# Designing an antibody against ribosomal RNA large subunit methyltransferase H

A cysteine sits on a helix of this bacterial enzyme, beside a phenylalanine and among acidic side chains. The antibody Fv studied here covers that helix, the neighboring strands and a second, positively charged helix. All structures and outcomes come from computer predictions of the interface, not from measurements.

Target sequence: MKIRLISIGRTEDDYIRIGAEHFIRQLRVYNPLEEIRIKGVKAGVREDVSKSLDLEGEKILKRLNPRDRVILLDRLGKGMTSEAFACFLDEALKAPVRSVSFVIGSAEGVSGSIRKRSDGILSLSKMTLTHELTRLLLLEQIYRGFTILRGKRYHR

Starting antibody: VH: QVQLVQSGAEVKKPGASVKVSCKASGYSLTGYLFHWVRQAPGQGLEWMGETLIGYPGVTYNEKFKGKATMTRDTSTSTAYMELSSLRSEDTAVYYCTIRRLLSPYFDYWGQGTLVTVSS VL: DIVMTQTPLSLSVTPGQPASISCRSSQSLAYQQPFNSLEWYLQKPGQSPKLLIYKADDRYSGVPDRFSGSGSGTGFTLKISRVEAEDVGVYYCFQNYNNPQTFGGGTKLEIK

H: and L: mark the antibody's heavy and light chains, and unprefixed residues belong to the target. Numbering is sequential along each chain. Each round is compared with the reference, the best design so far.

1. What does L:Asp57→Leu do in CDR-L2? By the model, the chance of binding stays about the same, so the starting design remains the reference. The aspartate forms a salt bridge with Lys116, whereas leucine finds no lasting contact. The bridge may be dispensable because L:Asp58 pairs with the same lysine.

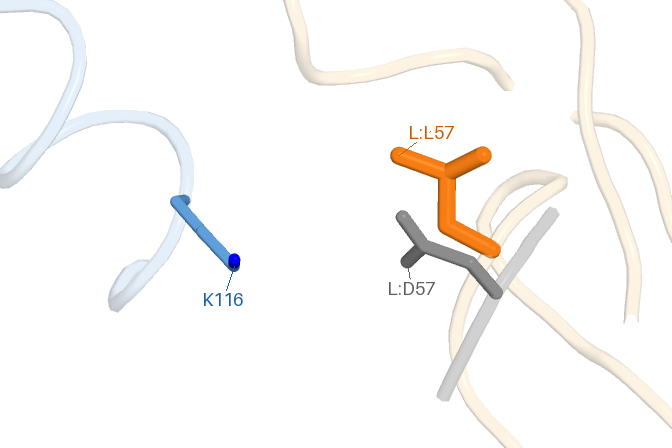
L:Asp57→Leu is shown with Lys116, with the old side chain in gray, the new one in orange and target residues in blue. Only one of the repeated predictions is pictured each time, with dashes for its possible hydrogen bonds; only those that persist from model to model count as bonds in the text.

2. How does H:Tyr32→Arg fare in CDR-H1? Binding is predicted to be about as likely as before, and the reference stands. Tyrosine rests against Glu91, and arginine turns that contact into a salt bridge, while L:Pro34 gains contact with Arg115. Since H:Arg100 already pairs with Glu91, another positive partner perhaps adds little.

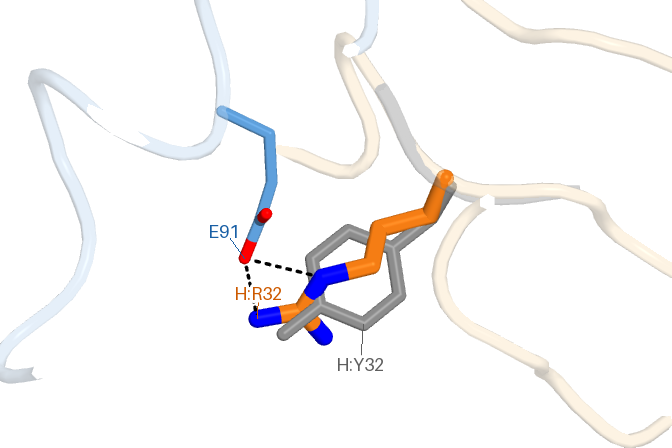
H:Tyr32→Arg is shown with Glu91.

3. What about H:Tyr32→Phe? The model sees no real difference, and the mutation is not kept. Phenylalanine lies against Glu91 as tyrosine does, suggesting that the hydroxyl is unnecessary. Elsewhere, H:Ser28 reaches Lys94, H:Thr30 hydrogen-bonds to Asp90, and L:Tyr31 trades Leu76 for Lys78, without net benefit.

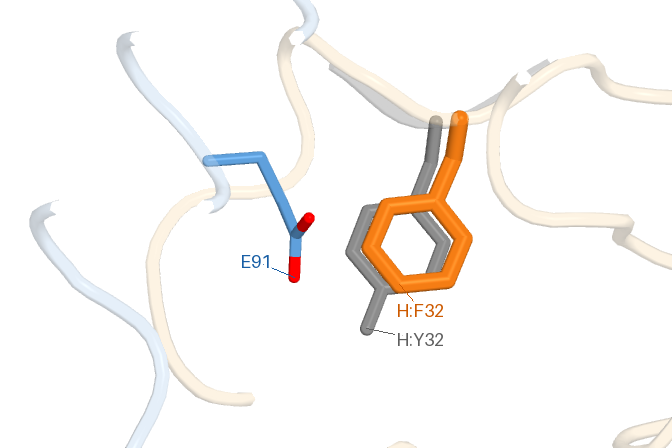
H:Tyr32→Phe is shown beside Glu91.

4. What follows from H:Leu101→Phe in CDR-H3? This variant is far less likely to bind, by the model, and is discarded. Leucine nestles against Cys87 and Phe88 while its backbone hydrogen-bonds to Arg69. With phenylalanine, the antibody cannot be placed reliably. Both side chains are hydrophobic, so the larger, rigid ring probably does not fit.

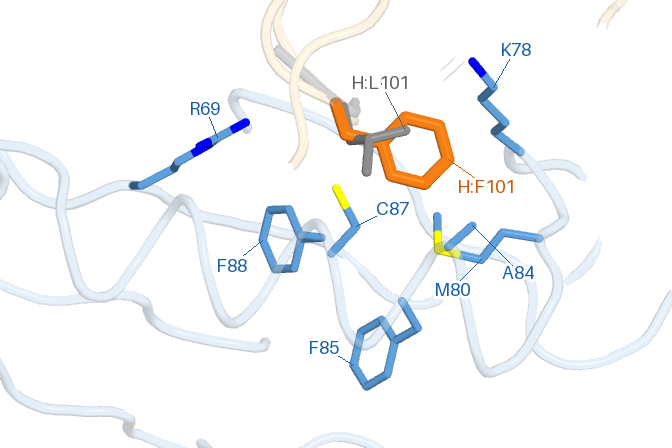
H:Leu101→Phe is shown among target residues including Arg69, Cys87 and Phe88.

5. What is the effect of L:Lys55→Ala in CDR-L2? The predicted likelihood of binding falls steeply, so lysine stays. It hydrogen-bonds to the backbone of Lys116 and Ser118, at the end of the basic helix, where free carbonyl oxygens would suit a positive amino group. Alanine cannot make these bonds, which may be why no dependable complex emerges.

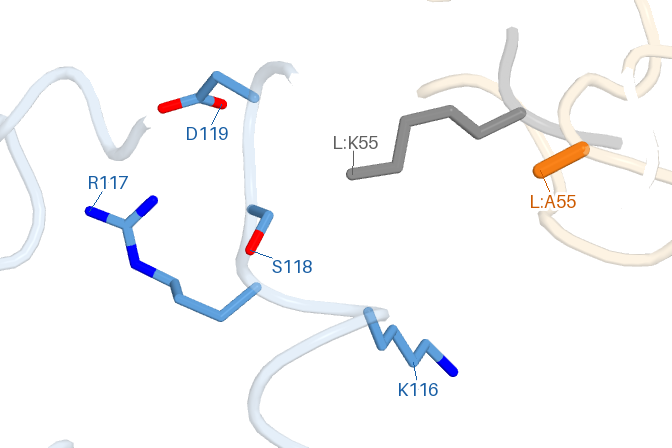
L:Lys55→Ala is shown with Lys116, Arg117, Ser118 and Asp119.

6. How does L:Pro34→Arg play out in CDR-L1? The model makes binding less likely, and the reference is unchanged. Proline leans on Gly112 and Lys116, but arginine keeps only Gly112. Adding a positive charge near Arg115 and Lys116 plausibly causes repulsion.

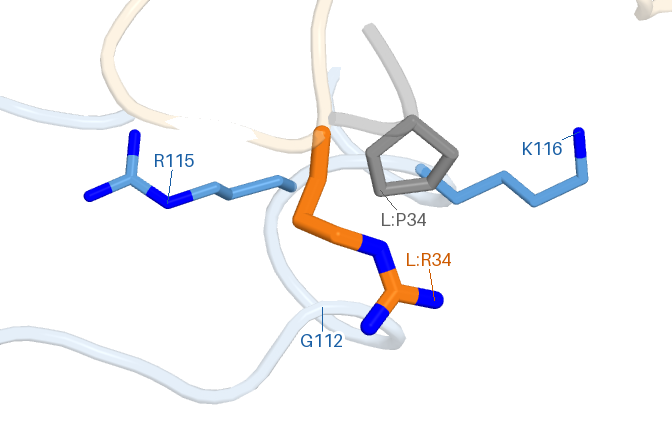
L:Pro34→Arg is shown with Gly112, Arg115 and Lys116.

7. What happens when H:Gly31→Met accompanies L:Pro34→Met? Binding becomes much less likely in the model, and neither mutation is kept. The CDR-H1 glycine only grazes Cys87 and Glu91, while the proline meets Gly112 and Lys116. With both methionines, the antibody's position is uncertain. Crowding is possible, but neither mutation can be blamed individually.

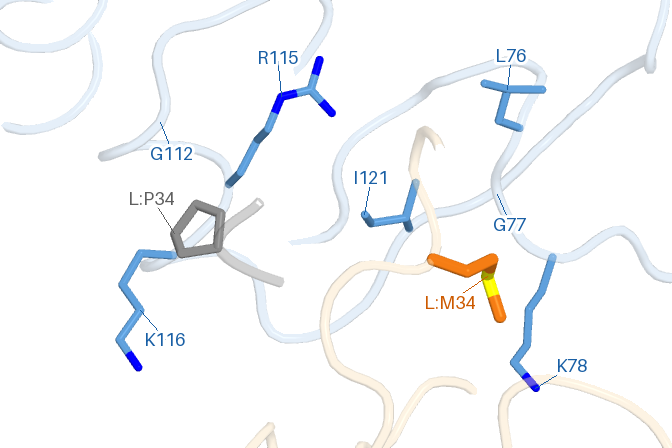
L:Pro34→Met, with the variant laid onto the earlier design's pose, is shown near target residues including Gly112, Arg115 and Lys116.

8. Where does L:Pro34→Glu leave the design? It is about as likely to bind as the reference, by the model, and does not replace it. Like arginine, glutamate keeps Gly112 and loses Lys116. That lost contact alone therefore cannot explain round 6, and charge seems the better explanation. Glutamate is tolerated by the basic helix but forms no salt bridge.

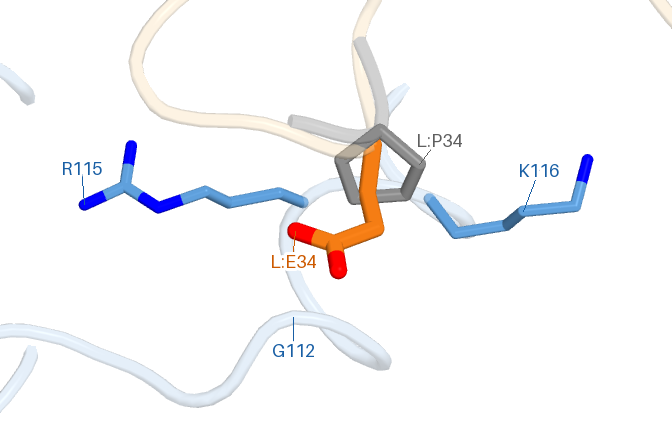
L:Pro34→Glu is shown beside Gly112, Arg115 and Lys116.

9. What comes of combining H:Tyr55→Arg with H:Arg100→Gln? The model judges binding far less likely, and both are dropped. The CDR-H2 tyrosine covers Glu83, Cys87 and Ile148. The CDR-H3 arginine forms a salt bridge with Glu91, despite lying near the like-charged Arg69. The variant has no trustworthy placement, and losing either the ring or the bridge could be responsible.

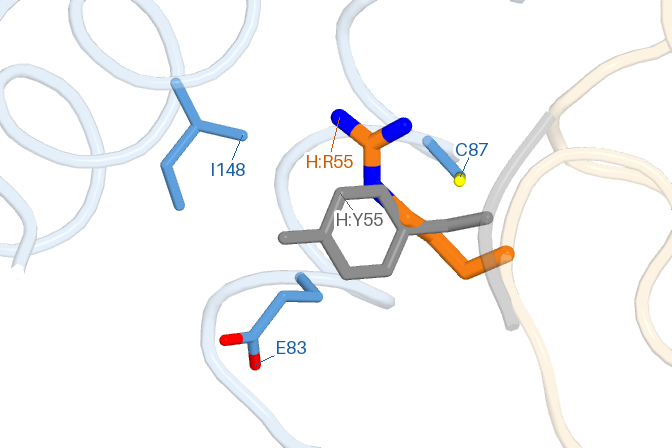
H:Tyr55→Arg is shown with Glu83, Cys87 and Ile148.

10. What does H:Gly57→Glu bring to CDR-H2? This design is more likely to bind, by the model, and becomes the reference. Glycine has no steady partner, whereas glutamate lies against the loop residue Thr81 and hydrogen-bonds to it. H:Thr30 also gains a hydrogen bond to Asp90. The Thr81 contact apparently outweighs any repulsion from nearby Glu83.

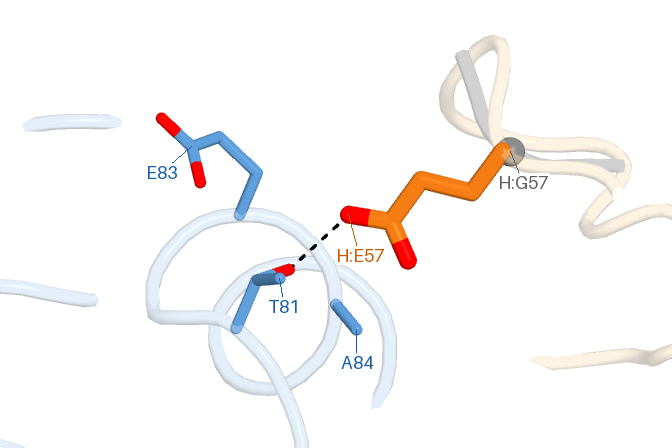
H:Gly57→Glu is shown with Thr81, Glu83 and Ala84.

11. How do H:Arg100→Gly and H:Leu102→Lys fare together in CDR-H3? Predicted binding is far less likely, so the round 10 reference stands. The arginine touches Arg69, lies near Arg98 and pairs with Glu91. The leucine sits among Ile71, Lys78, Met80, Phe88 and Leu122. The variant cannot be positioned with confidence. Removing a salt bridge and pushing a charge into a largely hydrophobic patch could both hurt, but this round cannot separate them.

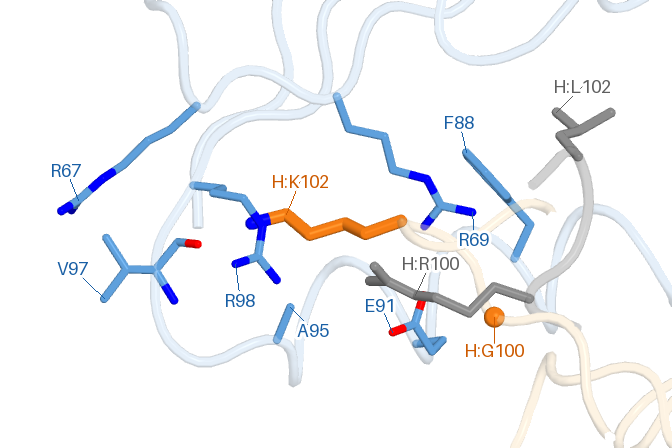
H:Arg100→Gly and H:Leu102→Lys, laid onto the earlier design's pose, are shown near target residues including Arg69, Phe88, Glu91 and Arg98.

12. What results from L:Gln33→Pro in CDR-L1? The modelled chance of binding rises, and the mutation joins H:Glu57 in the new reference. Glutamine only brushes Gly112 and Arg115, but with proline the backbone hydrogen-bonds to Arg115. L:Gln32 also gains contact with Asp74, although H:Leu102 loses Lys78. Proline restricts backbone motion and may hold the loop in a suitable shape.

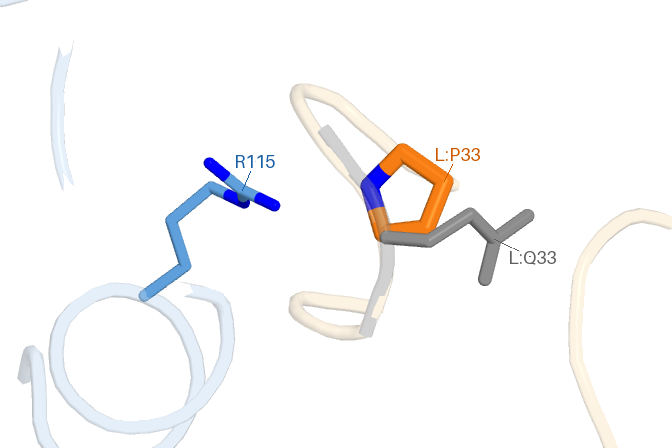
L:Gln33→Pro is shown with Arg115.

13. What is the outcome of H:Thr30→Tyr with H:Glu57→Asp? The pair is much less likely to bind, by the model, and the round 12 reference remains. Threonine's hydrogen bond to Asp90 disappears, with tyrosine merely skimming Cys87, Asp90 and Glu91. The shorter aspartate loses Thr81 and only grazes Ala84. H:Tyr55 gains contact with Cys87, while L:Gln32 no longer rests against Asp74. The lost hydrogen bonds probably matter, though their separate costs are unknown.

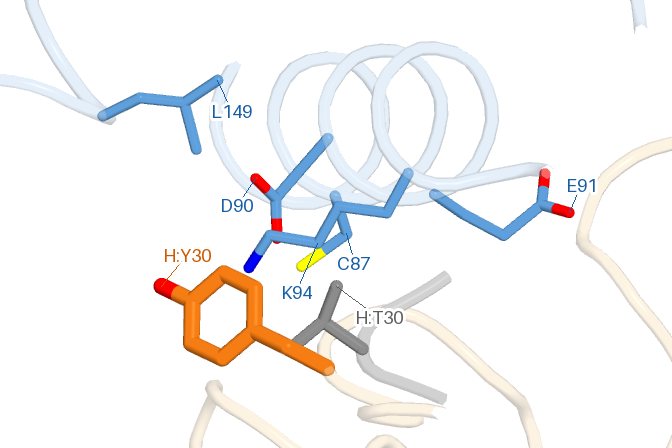
H:Thr30→Tyr is shown among target residues including Cys87, Asp90 and Glu91.

14. What do L:Tyr31→Leu and L:Gln32→Ile do in CDR-L1? Together they make binding more likely in the model, and both enter the reference. Tyrosine spans Leu76, Gly77, Lys78 and Ile121, of which leucine keeps only Ile121. Isoleucine gives up glutamine's hydrogen bond to Asp74, but still touches Asp74 and Arg115 and adds Ile121. Elsewhere, H:Tyr27 gains a hydrogen bond to Glu91, and L:Asn96 loses its side-chain bond to Lys78. A better hydrophobic fit around Ile121 may explain the gain, though neither mutation is tested alone.

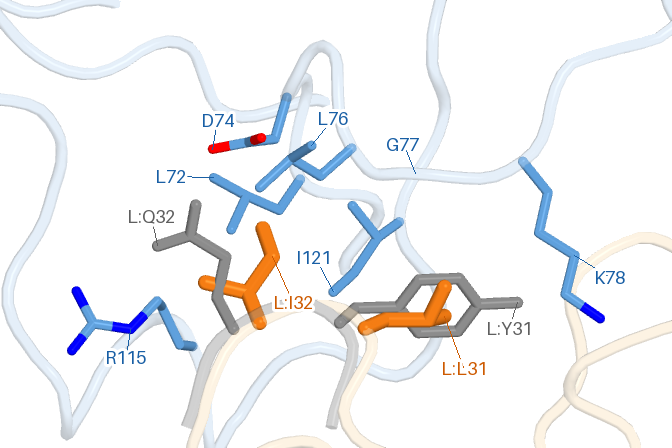
L:Tyr31→Leu and L:Gln32→Ile are shown with target residues including Asp74, Leu76, Arg115 and Ile121.

The best design overall is that of round 14, carrying H:Gly57→Glu, L:Tyr31→Leu, L:Gln32→Ile and L:Gln33→Pro. Its interface is confidently predicted, and by the model it is far more likely to bind than the starting antibody.

Final antibody: VH: QVQLVQSGAEVKKPGASVKVSCKASGYSLTGYLFHWVRQAPGQGLEWMGETLIGYPEVTYNEKFKGKATMTRDTSTSTAYMELSSLRSEDTAVYYCTIRRLLSPYFDYWGQGTLVTVSS VL: DIVMTQTPLSLSVTPGQPASISCRSSQSLALIPPFNSLEWYLQKPGQSPKLLIYKADDRYSGVPDRFSGSGSGTGFTLKISRVEAEDVGVYYCFQNYNNPQTFGGGTKLEIK

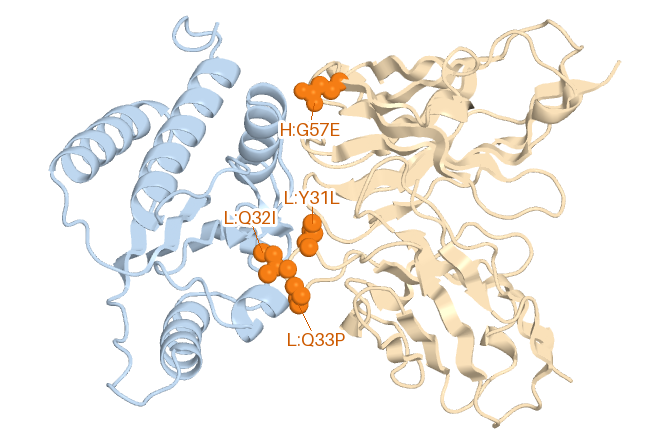
The whole final complex is shown with the target in pale blue, the antibody in pale orange and side chains that differ from the start as orange spheres.

For this target, the predictions favor aliphatic side chains on the hydrophobic surface: H:Leu101 against Cys87 and Phe88, H:Leu102 among Ile71, Met80, Phe88 and Leu122, and the pair L:Leu31 and L:Ile32 over Ile121. Around these, they favor well-placed polar contacts, with L:Lys55 bonding to the backbone of Lys116 and Ser118, H:Glu57 reaching Thr81, and the backbone of L:Pro33 meeting Arg115. H:Arg100, H:Tyr55 and H:Thr30 seem worth keeping, although they, like H:Leu102, are changed only in paired mutations. H:Tyr32 and L:Asp57 tolerate the substitutions tried. The predictions argue against an aromatic ring in place of H:Leu101, trimming L:Lys55, and a positive charge in place of L:Pro34.